This site asks a binder to satisfy charged lysines, exposed aromatic rings and polar loop atoms, all close together. It lies on the PUA domain of archaeosine tRNA-ribosyltransferase from Methanogenium cariaci, and the binder is an antibody Fv.

Target: MHALPAPAYRVVVTDEVAAFIREGKNTFAKHVIAADPAIRAGDEVLVVTGADDLLATGSAVLSGGEMLIFNYGVAVKVRQGR

Starting design: VH: EVQLVQSGPELKKPGASVKVSCKASGYTFTDGLLNWVRQAPGQGLEWMGWINLEDGDTTYADDFKGRFVFSLDTSVSTAYLQISSLKAEDTAVYYCERETPESNWGQGTLVTVSS VL: DIQVTQSPSSLSASVGDRVTITCITSTDIRTKLNWYQQKPGKVPKLLISGASYLLPGVPSRFSGSGSGTDFTLTISSLQPEDVATYYCLQVSGFTATFGQGTKVEIK

In silico complex, binder last:
């Protein structure tokens, strides 16, 4: 796999859900622990672990701020898991 | 407005099975999670687990692994909770809840297990 | 599963009193805690998400605070319609855990 260019918009999730997201499943806001504050809904984002391991790519449903405030709903519509 | 409508009350004997339904009206099930929550008479809320509305994957709290099975029929926008080998301590109201800002809870289904 | 200890189990207060309810979690859950209100005979209602975000339509006398393992729900001036049982819910991992609940009554 190619190394990901940095900086790119990142959504950081708990390690517990990593395998779930690698399967191509969506990222839920309750599992997001950090997000680039510049993310807006519709933006392309990378879903990563705290160690910056790439789990998936997709489009944000929530802004970066909303992902951290809301403990409900889909944060990222995952298009492709790793 | 979206509503979650649950099946009616059930009276069962120990050892029987029950299947509670939770139907969404006003939209089809899409992305997100549907939680199941139990409340025994006079007791607090217990989180039982969730089912992923996209693909039917399930997660159960430790105390609910085994006799409790969640399932989904997307063609009729309905989720199910099946409880096998019913025990007296399973007597409770069972709620379905969709994780949304509108606090979408079903009205609850009373399951009574009595000799 | 993450353990949650909610206190007190019940309280009785006068109209206008400040009411404080606490939840303590067994591990750091950042701000992944919600607060619910359940009035007698009703389904639960989400009041606060993310420890401190007050949902639309919830009276401003309700507030939430905390992060990590210690969380607080405050009612700044208790009203008769606030008679209910209040629950916190940790949602940090794959599983979630309710606190035991706090029954709030008017003296």
């Amino acid at each position: 796999m190619h190394a990901l260019p940095a900086p790119a918009y990142r959504v950081v999730v708990t390690d517990e859900v990593a395998a779930f997201i690698r399967e191509g499943k969506n990222t839920f806001a309750k599992h997001v622990i950090a997000a680039d504050p510049a993310i807006r809904a519709g933006d392309e984002v990378l879903v990563v672990t705290g160690a910056d391991d790439l789990l998936a790519t997709g489009s944000a449903v929530l802004s970066g701020g909303e992902m951290l405030i809301f403990n409900y709903g889909v944060a990222v519509k995952v298009r492709q898991g790793r | 407005e979206v509503q979650l409508v649950q099946s009616g009350p059930e009276l069962k004997k120990p050892g029987a099975s029950v299947k509670v339904s939770c139907k969404a009206s006003g939209y089809t099930f899409t992305d997100g999670l549907l939680n199941w929550v139990r409340q025994a008479p006079g007791q607090g809320l217990e989180w039982m687990g969730w089912i992923n509305l996209e693909d039917g994957d399930t997660t159960y709290a430790d105390d609910f692994k085994g006799r409790f099975v969640f399932s989904l029929d997307t063609s009729v926008s309905t989720a199910y909770l099946q409880i096998s080998s019913l025990k007296a301590e399973d007597t409770a109201v069972y709620y379905c809840e969709r994780e949304t800002p509108e606090s979408n809870w079903g009205q609850g289904t009373l399951v009574t297990v009595s000799s | 599963d993450i353990q949650v200890t909610q206190s007190p189990s019940s309280l009785s207060a006068s109209v206008g009193d400040r009411v404080t309810i606490t939840c303590i979690t067994s591990t750091d859950i950042r701000t992944k805690l919600n607060w619910y209100q359940q009035k007698p005979g009703k389904v639960p209602k989400l009041l606060i998400s993310g420890a401190s975000y007050l949902l639309p339509g919830v009276p401003s006398r309700f507030s939430g605070s905390g992060s990590g393992t210690d969380f607080t729900l405050t009612i700044s001036s208790l009203q008769p319609e606030d008679v209910a049982t209040y629950y916190c819910l940790q949602v940090s991992g794959f599983t979630a855990t309710f606190g035991q609940g706090t029954k709030v009554e008017i003296k």

Binder residues are marked HC (heavy chain) or LC (light chain), and unmarked residues belong to the target. Numbering runs sequentially along each chain. All structures and binding effects here come from a model and its scoring of the interface, not from measurement.

## Variant 1: HC 57, LC 94

HC D57W with LC F94Y is predicted to bind worse than the start. Tryptophan reaches F20 but gives up the aspartate's salt bridge to K25. Tyrosine still rests against V17 and F20 and adds a hydrogen bond to the E16 backbone. The lost charge pair is a plausible cost, though neither substitution is isolated.

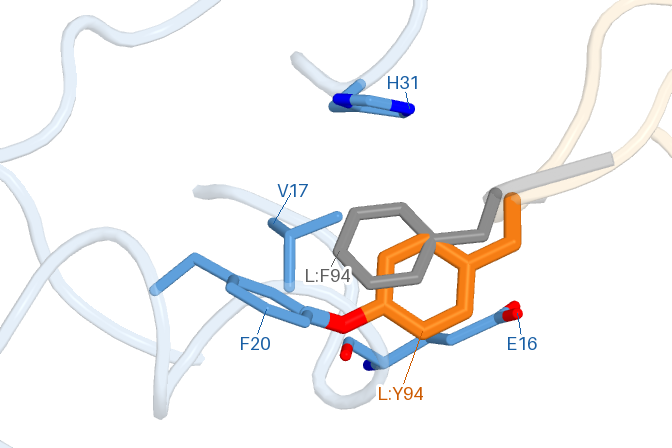
LC F94Y, with the old side chain gray, the new one orange, and target E16, V17, F20 and H31 blue. These views use one predicted model apiece and draw its polar contacts as dashes; the text follows the consensus of the predictions, so the two can differ.

## Variant 2: HC 101, LC 94

Combining HC P101F and LC F94S gives a design inferior to the start by the score. Phenylalanine touches Y72, as proline does. Serine hydrogen-bonds to E16 but leaves V17 and F20, so lost nonpolar burial may contribute.

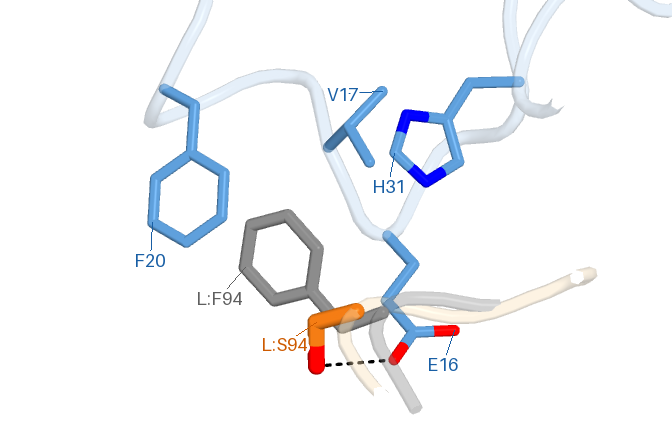
LC F94S beside E16, V17, F20 and H31.

## Variant 3: LC 32, 50, 93

LC K32V, LC G50T and LC G93L together are predicted to bind better, and become the best design so far. Valine forfeits lysine's hydrogen bonds to the A29 and V32 backbones. However, threonine bonds to N71 and the I69 backbone, which glycine only grazes, while leucine takes over packing against E16 from LC F94. Filling the two glycine sites may outweigh the loss.

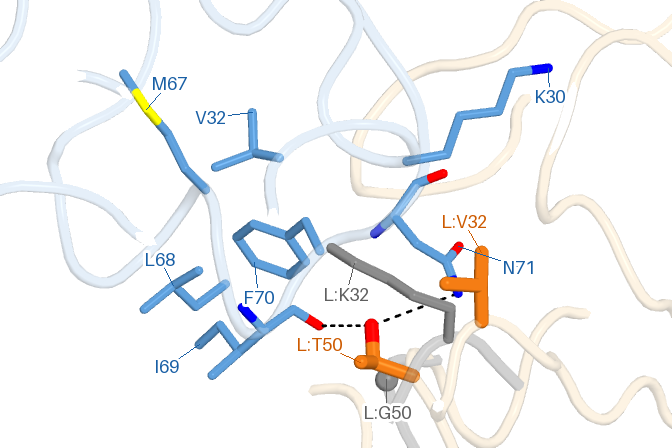
LC K32V and LC G50T near K30, V32, I69 and N71.

## Variant 4: LC 91

LC V91N is predicted to be advantageous and is kept. In CDR-L3, a nonpolar contact with K30 becomes a hydrogen bond, suggesting that an amide better suits this charged neighbor. Elsewhere, LC Y36 gains a bond to Y72, while HC E99 loses its salt bridge to K30.

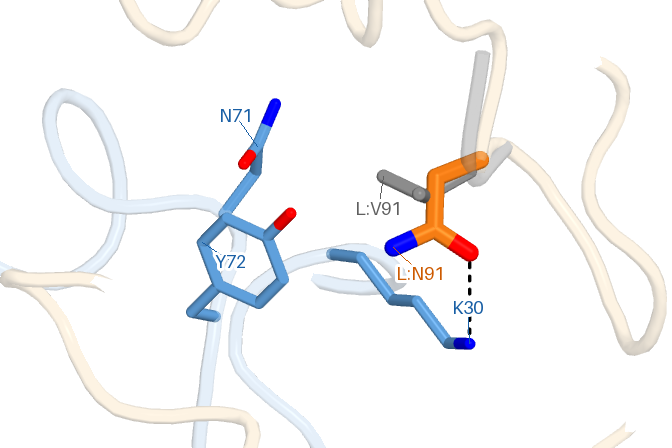
LC V91N among K30, N71 and Y72.

## Variant 5: LC 32, 92

With LC V32W and LC S92Y, the Fv is expected to be a far weaker binder than variant 4. Beforehand, valine lies against N71 and serine skims K30 and H31. Two large rings may crowd this area, but the model cannot place the variant reliably, so its contacts are unknown.

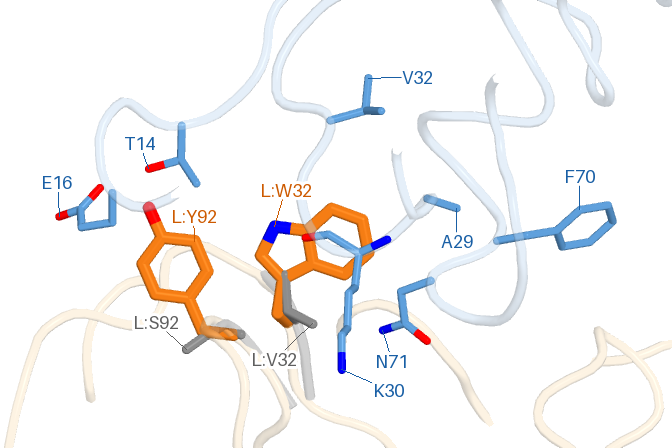
LC V32W and LC S92Y laid onto the earlier design's pose, near E16, K30, V32 and N71.

## Variant 6: LC 53, 91

LC Y53V plus LC N91Y is far inferior to variant 4 by the score. Valine loses the ring's contact with I69 and F70, while LC Y91 replaces the amide's bond to K30 with packing and a backbone bond. The binder shifts, breaking salt bridges to K25 and K77.

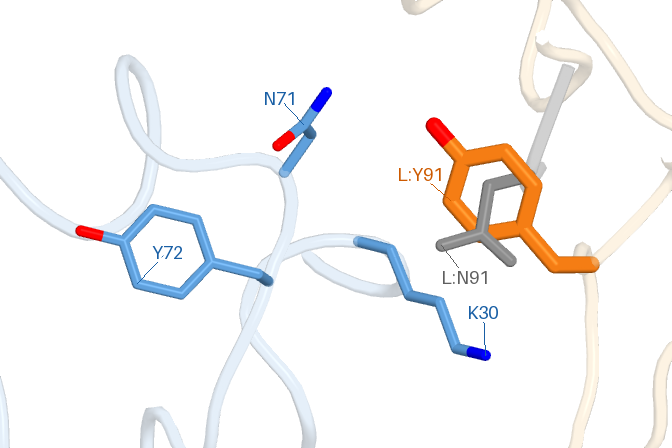
LC N91Y with K30, N71 and Y72.

## Variant 7: HC 33, 54

HC L33A and HC E54Q are predicted to be tolerated, about level with variant 4, and are not kept. Alanine still touches F28, and HC W50 gains contact with that ring and F20. Glutamine bonds to the G24 and N26 backbones, so the new contacts may simply balance the old.

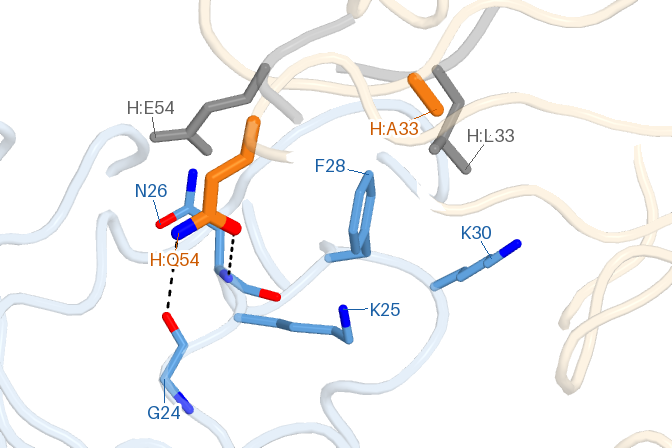
HC E54Q and HC L33A facing G24, K25, N26 and F28.

## Variant 8: LC 32, 95

LC V32K with LC T95V is superior by the score and becomes the best design so far. Where valine touches N71, the restored lysine lies along K30 and bonds to the backbone of target V32, so its reach may help. The salt bridge from HC E99 to K30 also returns. LC 95 has no stable target contact in either form, though an indirect effect is possible.

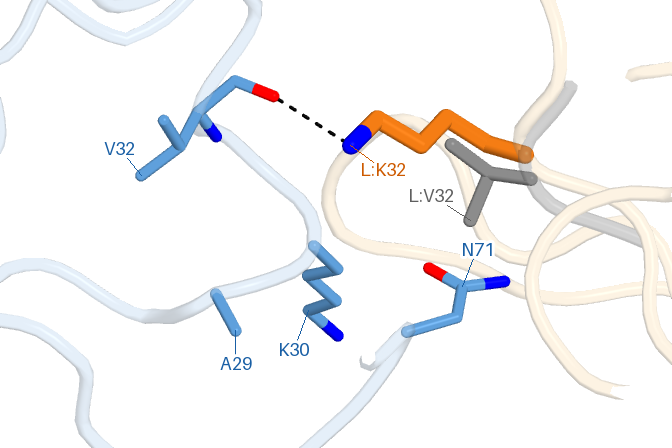
LC V32K alongside A29, K30, V32 and N71.

## Variant 9: HC 32, 33

The CDR-H1 pair HC G32F and HC L33T is predicted to bind worse than variant 8. Glycine lightly brushes F28 and V74, whereas phenylalanine finds no lasting partner. Threonine keeps leucine's contact with F28, and LC N91 loses packing against N71. These small changes leave the cause unclear.

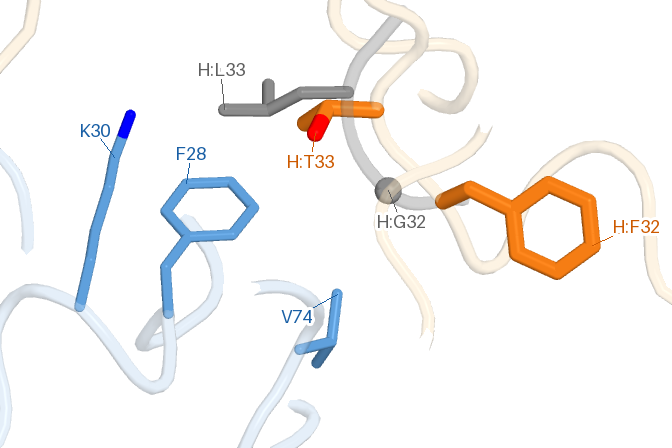
HC L33T and HC G32F near F28, K30 and V74.

## Variant 10: HC 54, 101, LC 92

Together, HC E54D, HC P101Q and LC S92Y are predicted to be severely damaging relative to variant 8. Aspartate pairs with K77 instead of bonding to N26, and glutamine keeps proline's Y72 packing but loses F70. Tyrosine engages T14, E16 and H31, yet the pose moves and salt bridges to K25 and K30 break. Local gains apparently cannot repay the wider disruption.

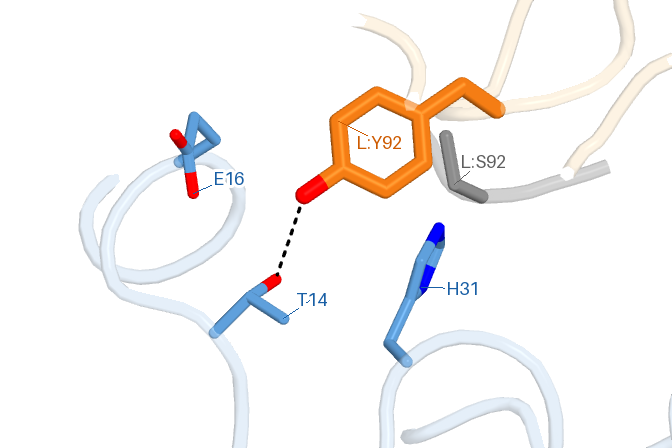
LC S92Y against T14, E16 and H31.

## Variant 11: HC 29, LC 96

The design with HC F29D and LC A96S is expected to be a stronger binder, and both substitutions carry forward. Neither position steadily touches the target, before or after. However, Y72 gains a hydrogen bond from HC E97 and packing from it and LC L89, while leaving LC L46. The benefit is presumably indirect, perhaps through loop adjustments.

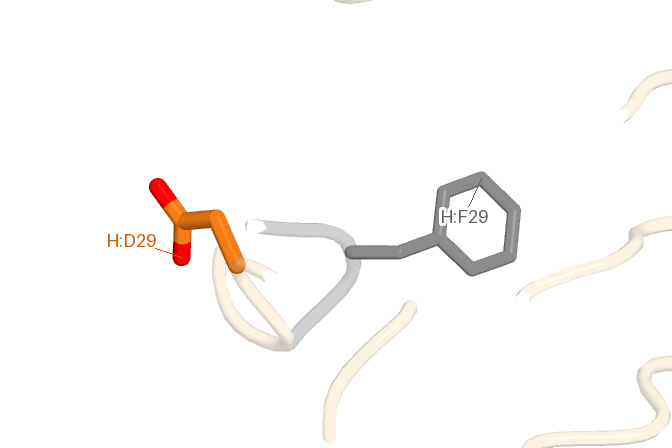
HC F29D, with no target residue close enough to draw.

## Variant 12: HC 32, 101

HC G32D with HC P101I is predicted to bind far worse than variant 11. Aspartate, like glycine, hardly reaches the target. Isoleucine retains the F70 contact and adds Y72, but HC E97 and HC S103 both let go of Y72, suggesting a disturbed CDR-H3.

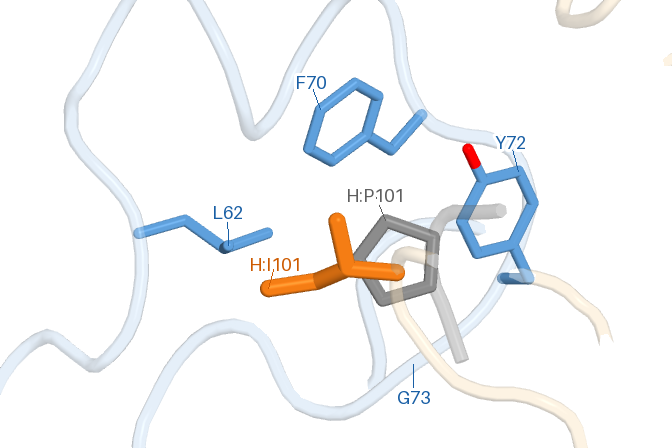
HC P101I beside L62, F70, Y72 and G73.

## Variant 13: HC 101

HC P101I alone is far inferior to variant 11 by the score, so it could account for the previous result. Both side chains touch F70, but LC L89 leaves Y72 and LC N91 loses its backbone bond to N71. Proline probably provides a backbone constraint that hydrophobic bulk cannot replace, consistent with the phenylalanine and glutamine variants.

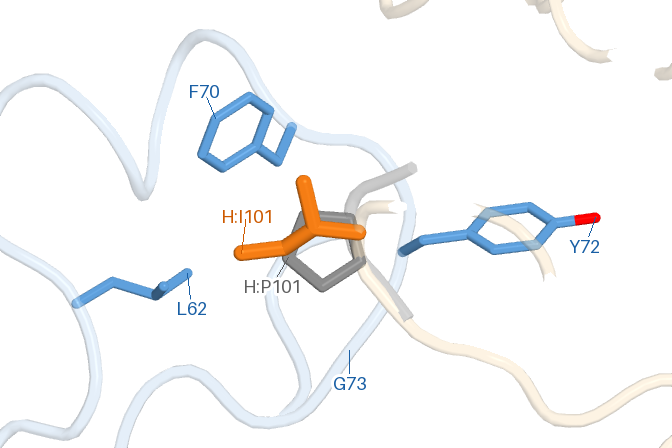
HC P101I with L62, F70, Y72 and G73 around it.

## Variant 14: LC 91, 94

Pairing LC N91M with LC F94V is expected to give a much weaker binder than variant 11. Methionine touches K30 and N71 without asparagine's hydrogen bonds. Valine keeps V17 and F20 but misses H31, and HC E97 and HC E99 lose Y72. Either substitution could be responsible.

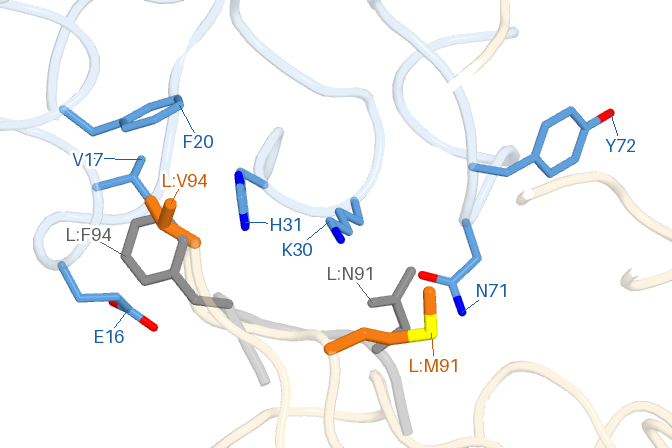
LC F94V and LC N91M with V17, F20, K30, H31 and N71.

## Variant 15: LC 53

LC Y53R is predicted to be highly damaging compared with variant 11. Tyrosine covers I69 and F70, while arginine scarcely meets I69. The binder moves, and HC D31, HC E54 and HC D55 lose their bonds to K77, N26 and K25, respectively. A flexible, charged side chain seems poorly suited to this hydrophobic patch.

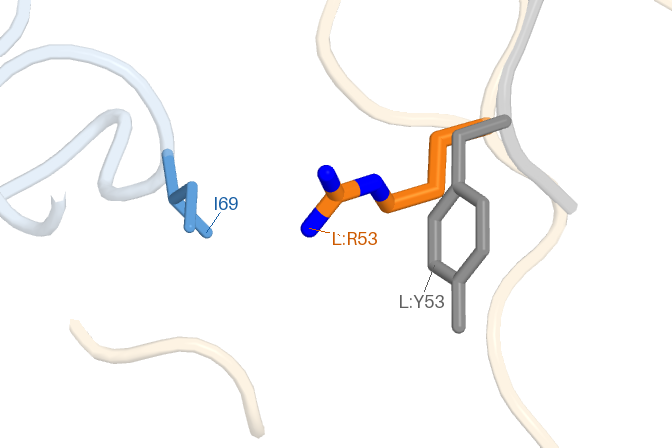
LC Y53R near I69, with the old binder laid onto the new pose.

## Variant 16: LC 53, 91

LC Y53F and LC N91Y are predicted to bind far worse than variant 11. The pose shifts, and phenylalanine loses I69 and F70 despite its ring. LC Y91 leans on K30 but lacks the amide's bonds to K30 and N71. Since LC N91Y also appears in variant 6, the missing hydroxyl at LC 53 cannot be singled out.

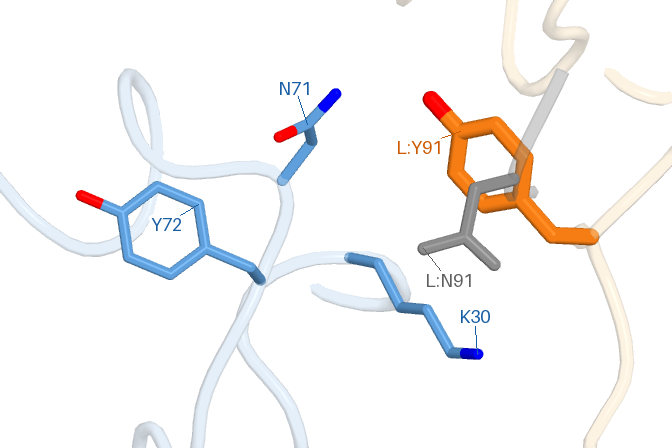
LC N91Y next to K30, N71 and Y72.

## What this target wants

The best design overall is variant 11, predicted to bind far better than the start. It carries HC F29D, LC G50T, LC V91N, LC G93L, LC T95V and LC A96S.

Final design: VH: EVQLVQSGPELKKPGASVKVSCKASGYTDTDGLLNWVRQAPGQGLEWMGWINLEDGDTTYADDFKGRFVFSLDTSVSTAYLQISSLKAEDTAVYYCERETPESNWGQGTLVTVSS VL: DIQVTQSPSSLSASVGDRVTITCITSTDIRTKLNWYQQKPGKVPKLLISTASYLLPGVPSRFSGSGSGTDFTLTISSLQPEDVATYYCLQNSLFVSTFGQGTKVEIK

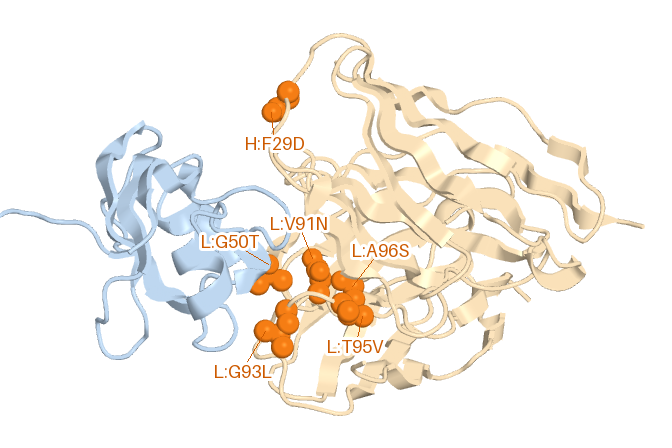
The final complex, with the target pale blue, the binder pale orange and side chains that differ from the start as orange spheres.

The predictions most clearly favor three residues, each supported by a single substitution: asparagine at LC 91 bonding to K30 and N71, tyrosine at LC 53 over I69 and F70, and proline at HC 101 beside F70.

Combined substitutions give less direct support for a small hydrogen-bonding side chain at LC 50, lysine at LC 32, leucine at LC 93 and phenylalanine at LC 94. The favored pose also sets HC E97 and LC Y36 against Y72, and meets the target's lysines with acids: HC D31 for K77, HC D55 and HC D57 for K25, and HC E99 for K30.

The predictions argue against replacing HC P101 or LC Y53 and, less certainly, against bulky residues at LC 91 or LC 92. They disfavor new local contacts that come with a shifted pose and broken salt bridges.